# Side-chain replacements in a minibinder against electron transfer flavoprotein regulatory factor 1

Target, electron transfer flavoprotein regulatory factor 1: MNMANPLRGEVLTLYKNLLYLGRDYPKGADYFRTRLKSAFLKNRDVRDPEKIKELVARGEFVIKELEALYFLRKYRAMKRRYYAEEDREK

Starting binder: SEDEEEEERERRLARLVALIIIKGRRKGLSEEEIERIVESVAESKARSPDAGLREAAAIVRALSQ

Computed backbone of the complex, before any changes:
Amino acid sequence: MNMANPLRGEVLTLYKNLLYLGRDYPKGADYFRTRLKSAFLKNRDVRDPEKIKELVARGEFVIKELEALYFLRKYRAMKRRYYAEEDREK
Amino acid sequence: SEDEEEEERERRLARLVALIIIKGRRKGLSEEEIERIVESVAESKARSPDAGLREAAAIVRALSQ
Repeated sequence: MNMANPLRGEVLTLYKNLLYLGRDYPKGADYFRTRLKSAFLKNRDVRDPEKIKELVARGEFVIKELEALYFLRKYRAMKRRYYAEEDREK
Repeated sequence: SEDEEEEERERRLARLVALIIIKGRRKGLSEEEIERIVESVAESKARSPDAGLREAAAIVRALSQ
């Protein structure tokens, strides 16, 4: 069934992005996926566009939080390579 | 446990960095300015987890004014 609601695409994209990012979650992909599925099931009957926008915004914040977490974990390795590369150029 | 405390500090820092990005955009900072701020926080965290948290919290406070 096609929804005429313009937010449907945003919700589906959000879910896919969260699933993808959750693969690297420190407590494990299964842990993250279970919590993600539970959250989406909890809100499955929400139809109010304003409420849906709020839920999407909360999910987009989680995406940014995960991206920040993964960046911070990688930064030490990236910084070490950067300094080694800089020394060779000098 | 020590591992659980480090995970909690990492999660707390990630939340503060996410807030820096959101509040920075609301204040009109460019994406490049925000990136430099986030890199400064990451550099502070690499020196000491407490240093990273203190800097991130201070930046969030400044962006909230």

All structures and outcomes below were computed, not measured.

## 1. Positions 17, 21 and 39

The starting binder, as template, received proline in place of Val17, valine in place of Ile21 and arginine in place of Glu39. Val17 had rested on target Ala68, Ile21 had lacked steady contact, and Glu39 had grazed target Tyr75. The binder ended up with far worse predicted binding and no reliable pose. Proline probably disrupted helix 1.

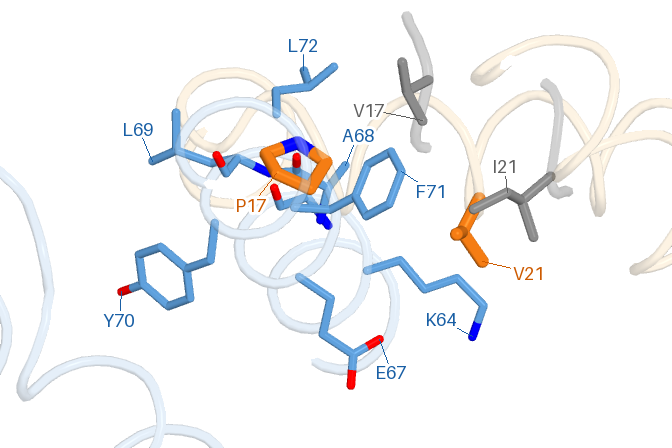
Pro17 and Val21 overlaid on the template pose near target Ala68 and Leu72, with old side chains gray, new ones orange and target residues blue. These views use one predicted model apiece and draw its polar contacts as dashes; the text counts only contacts that most of the models share.

## 2. Position 46

Glycine was put in place of binder Ala46, which had no consistent target contact. The variant was predicted to bind less avidly than the template and could not be placed confidently. Glycine's flexibility may have loosened helix 2.

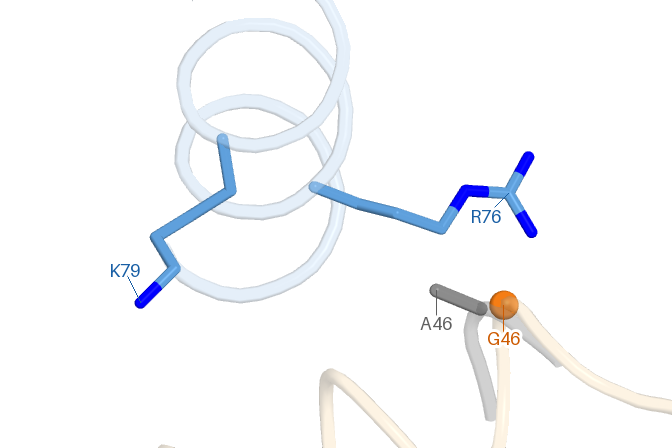
Glycine in place of Ala46, near target Arg76 and Lys79.

## 3. Positions 17, 18 and 43

This variant carried leucine in place of Val17, valine in place of Ala18 and aspartate in place of Glu43. On the target, Val17 had touched Ala68; Ala18 had met Phe61, Lys64 and Glu65; and Glu43 had contacted Tyr75 and paired with Lys79. The replacements appeared to impair modelled binding. No dependable pose emerged to explain why.

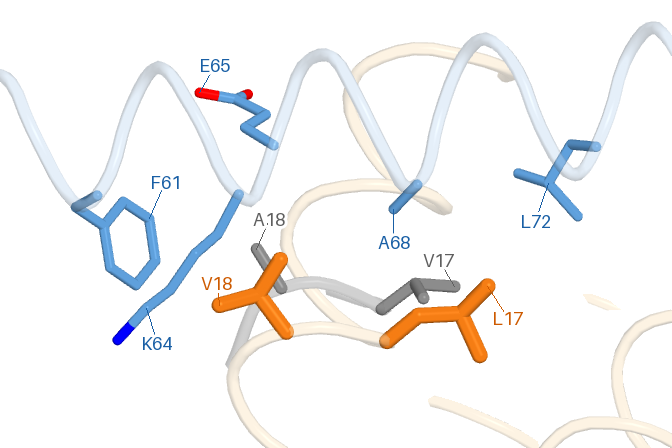
Leu17 and Val18 with target Phe61, Lys64, Glu65 and Ala68.

## 4. Positions 17, 18 and 42

Alanine was tried in place of Val17, threonine in place of Ala18 and valine in place of Ala42. The original residues had lain against target Ala68, the Phe61 patch and Tyr75, respectively. Binding dropped sharply, per the model, and the pose became uncertain. Lost packing at 17 or crowding at 42 may have contributed.

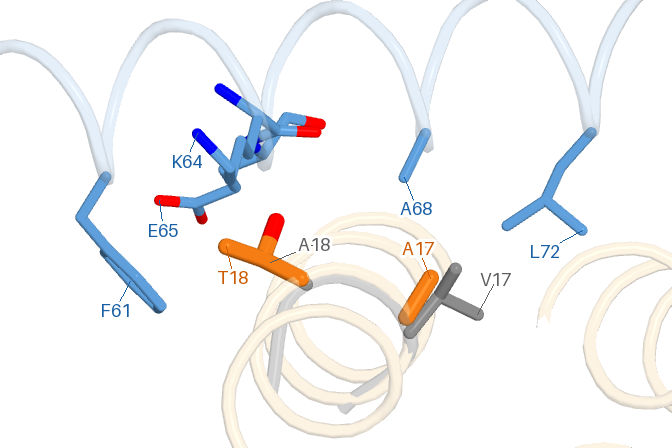
Ala17 and Thr18 overlaid near target Phe61 and Ala68.

## 5. Positions 10, 13 and 18

The binder took histidine in place of Glu10, isoleucine in place of Leu13 and methionine in place of Ala18. On the target, Glu10 had touched Leu69 and formed a salt bridge with Arg73, Leu13 had met Leu72, and Ala18 had faced Phe61. The set appeared to compromise predicted binding severely, leaving no credible pose. Losing the acid opposite Arg73 was one possible cause.

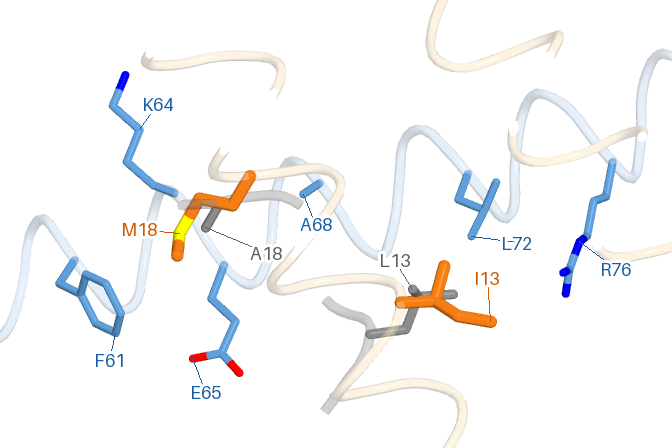
Ile13 and Met18 with target Phe61, Ala68 and Leu72.

## 6. Positions 14 and 46

Isoleucine went in place of Ala14, which had nestled against target Ala68 and Leu69, and asparagine in place of the noncontacting Ala46. The computed association was weaker than the template's, with no settled pose. Isoleucine may have been too bulky for that close approach.

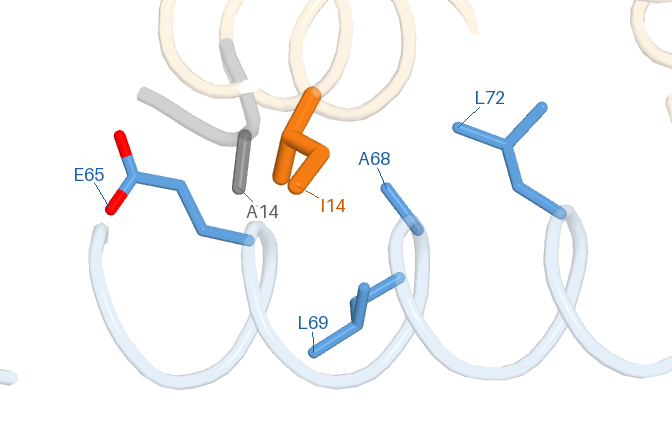
Isoleucine in place of Ala14, near target Ala68 and Leu69.

## 7. Positions 18 and 45

Tyrosine was placed in the binder in place of Ala18, beside target Phe61, Lys64 and Glu65, and histidine in place of Lys45, which had brushed target Leu72. The binder ended up much worse in predicted binding, without a trustworthy pose. The aromatic ring at 18 plausibly overfilled the site.

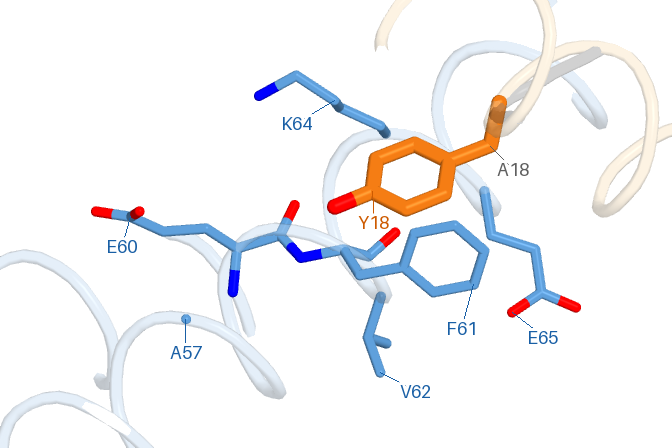
Tyr18 overlaid near target Phe61, Lys64 and Glu65.

## 8. Positions 18, 39 and 43

This variant combined valine in place of Ala18, arginine in place of Glu39 and aspartate in place of Glu43. On the target, these positions had respectively covered the Phe61 patch, grazed Tyr75, and engaged Tyr75 and Lys79. It was predicted to bind more avidly and became the template.

Val18 kept alanine's partners, perhaps filling the space better, while Arg39 still only skimmed Tyr75. Asp43 hydrogen-bonded to Tyr75 but lacked the salt bridge. Binder Arg25 no longer lay close to the like-charged target Lys64, and binder Val38 loosened from target Phe71. No single replacement could be credited. Variant 3 had shared Val18 and Asp43, suggesting that its Leu17, or its lack of Arg39, mattered.

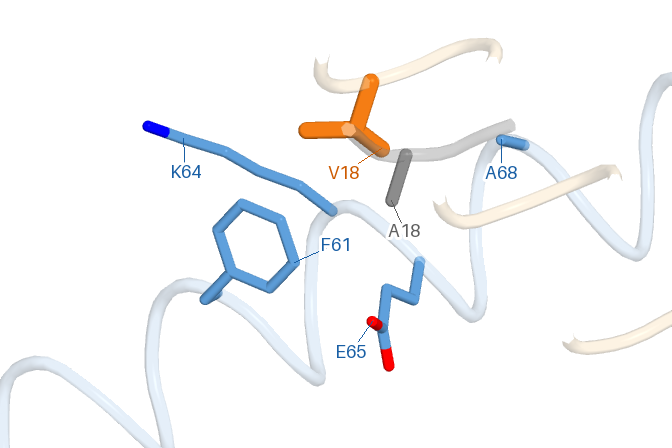
Valine in place of Ala18, with target Phe61, Lys64, Glu65 and Ala68.

## 9. Positions 19, 43 and 47

The template received alanine in place of Leu19, glutamate in place of Asp43 and tryptophan in place of Arg47. Leu19 had leaned on target Phe61, Asp43 had bonded to target Tyr75, and Arg47 had lacked a steady partner. The replacements appeared to impair modelled binding greatly, and no firm pose remained. Reduced nonpolar cover for Phe61 was one candidate explanation.

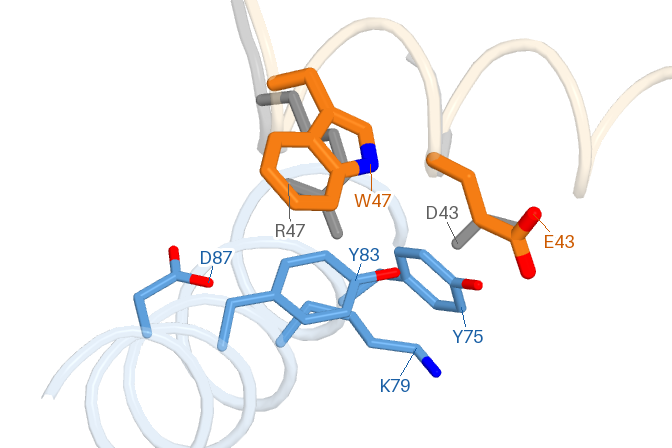
Glu43 and Trp47 overlaid near target Tyr75, Lys79 and Tyr83.

## 10. Position 11

Proline was tried in place of binder Arg11, a hydrogen-bond partner of target Tyr25. Binding fell steeply, per the model, with no reliable placement. Proline could not supply that bond and probably distorted helix 1.

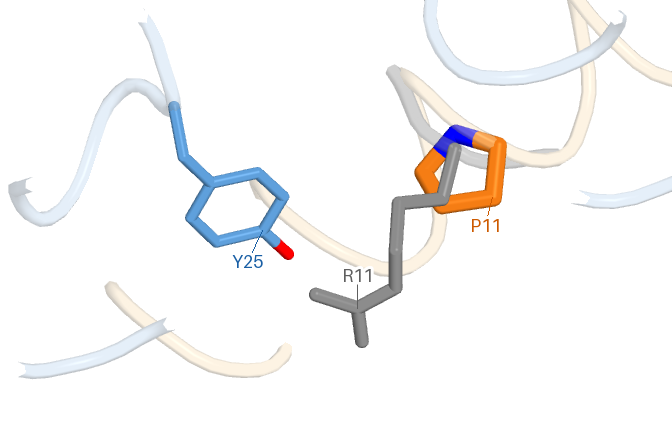
Pro11 overlaid near target Tyr25.

## 11. Positions 15 and 38

Isoleucine went in place of Arg15, which had touched target Phe61 and paired with target Glu65, and tryptophan in place of Val38, at the fringe of target Phe71. The pair appeared to compromise predicted binding heavily, leaving the pose unresolved. Either lost polar contact or added bulk could have been responsible.

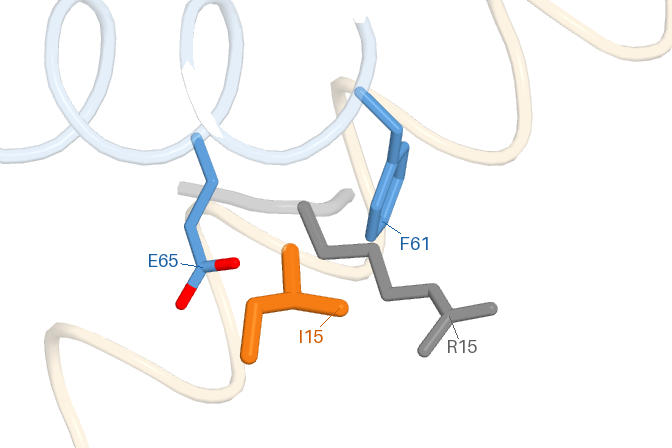
Isoleucine in place of Arg15, near target Phe61 and Glu65.

## 12. Positions 10, 15 and 19

The binder took asparagine in place of Glu10, isoleucine in place of Arg15 and valine in place of Leu19. Glu10 and Arg15 had formed salt bridges with target Arg73 and Glu65, and Leu19 had met target Phe61. The computed association was far weaker, with no convincing pose. Removing both charges probably contributed.

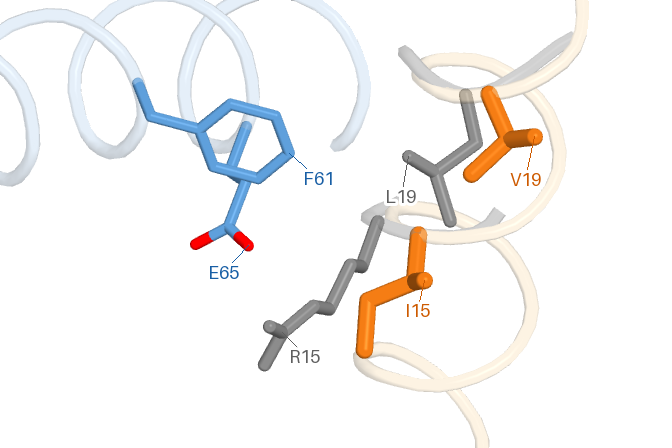
Ile15 and Val19 overlaid near target Phe61 and Glu65.

## 13. Position 21

Lysine was put in place of binder Ile21, which had no lasting target contact. The binder ended up with better predicted binding, and this variant became the template. Lys21 also lacked a steady partner, so contacts did not explain the gain.

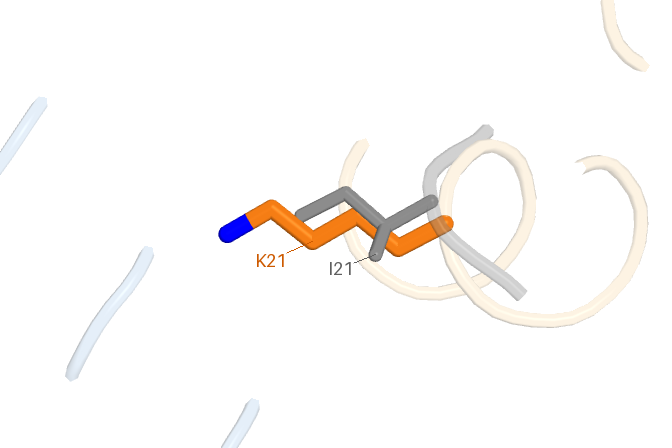
Lysine in place of Ile21, with no target residue close enough to draw.

## 14. Position 2

Proline was put in place of binder Glu2, which lay outside the interface. The variant was expected to bind about as well as the template and was not kept. Pro2 gained no contact, and a helix's first turn generally tolerates proline.

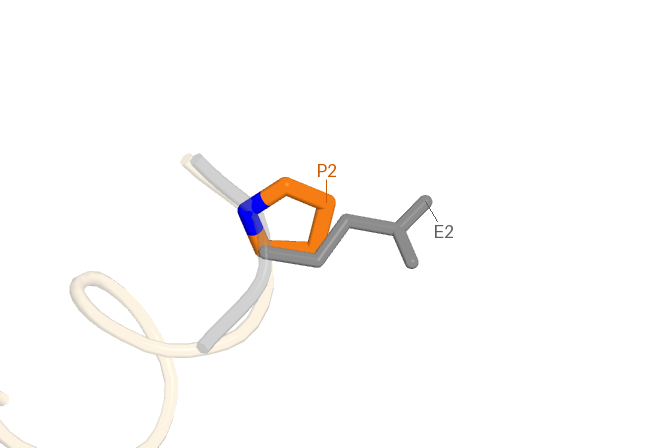
Proline in place of Glu2, with no target residue close enough to draw.

## 15. Positions 6, 15 and 18

This variant carried arginine in place of Glu6, glutamate in place of Arg15 and proline in place of Val18. Glu6 had paired with target Arg76, and the other two had contacted target Phe61 and Glu65. The replacements appeared to impair modelled binding drastically, and the pose was indeterminate. Both charge reversals risked repulsion, and proline likely strained the helix.

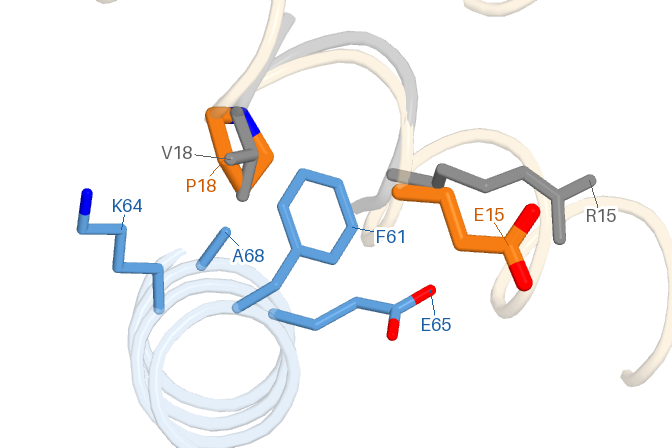
Glu15 and Pro18 overlaid near target Phe61, Lys64 and Glu65.

## 16. Position 15

Glutamine was tried in place of binder Arg15, which had lain against target Phe61 and Glu65. Binding held steady, per the model, and the template stayed. Gln15 left Phe61 but hydrogen-bonded to Glu65, while binder Glu10 gained packing on target Arg73. A neutral hydrogen-bond donor apparently sufficed here.

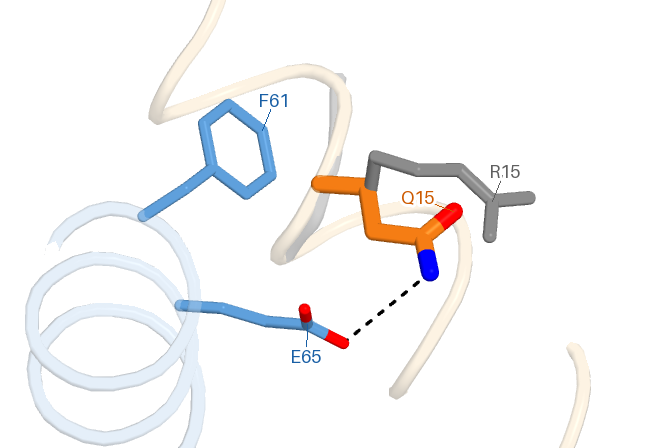
Glutamine in place of Arg15, with target Phe61 and Glu65.

## 17. Positions 45 and 57

The template received glutamate in place of Lys45, which had sat near the like-charged target Arg76, and glutamate in place of the noncontacting Ala57 in helix 3. The pair appeared to boost predicted binding and was kept. Glu45 formed a salt bridge with Arg76, whereas Glu57 found no steady partner. Binder Glu7, Arg39 and Ala46 gained contacts with target Lys27, Tyr75 and Arg76, respectively. Turning repulsion into attraction was the likeliest reason, though neither replacement was tested alone.

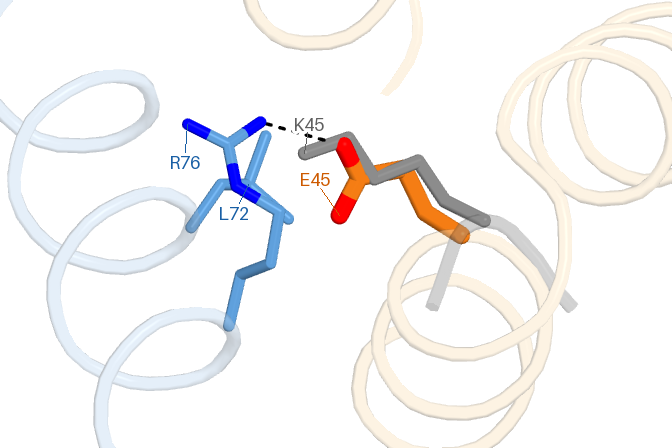
Glutamate in place of Lys45, with target Leu72 and Arg76.

## Final design and target preferences

Variant 17 was the best design, with far better predicted binding than the start and a confidently modelled interface. It retained Val18, Lys21, Arg39, Asp43, Glu45 and Glu57.

Final binder: SEDEEEEERERRLARLVVLIKIKGRRKGLSEEEIERIVRSVADSEARSPDAGLREAEAIVRALSQ

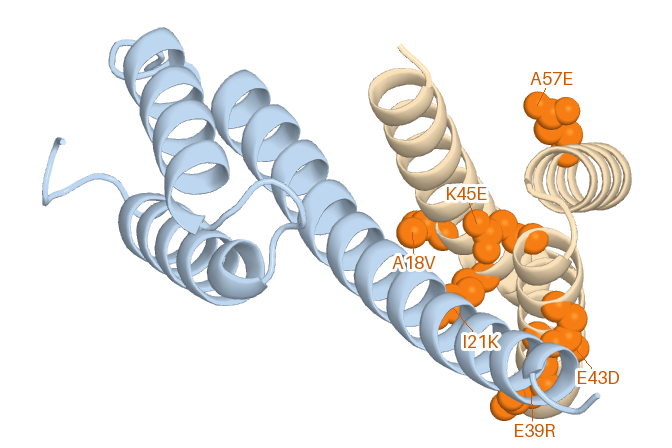
The final complex, with the target pale blue, the binder pale orange and side chains differing from the start as orange spheres.

The predictions favored a nonpolar face on binder helix 1: Leu13, Ala14 and Val17 against target Ala68, Leu69 and Leu72, and Val18, Leu19 and Ile22 around target Phe61. Compact side chains seemed to suit 14, 17 and 18, although these were only changed alongside other positions.

Around that core, the predictions favored complementary charge. Binder acids at 6, 10 and 45 met target Arg73 and Arg76, and Glu7 met target Lys27. Binder position 15 accepted arginine or glutamine opposite target Glu65. On helix 2, Arg39, Ala42 and Asp43 surrounded target Tyr75, with Asp43 also reaching target Lys79 and Arg47 bonding to target Tyr83. Lysine was preferred to isoleucine at binder position 21 despite making no steady contact.

The computed results argued against mid-helix proline, glycine at 46 and, less certainly, bulky residues at 14 or 18, shorter ones at 19 and like charges facing each other across the interface.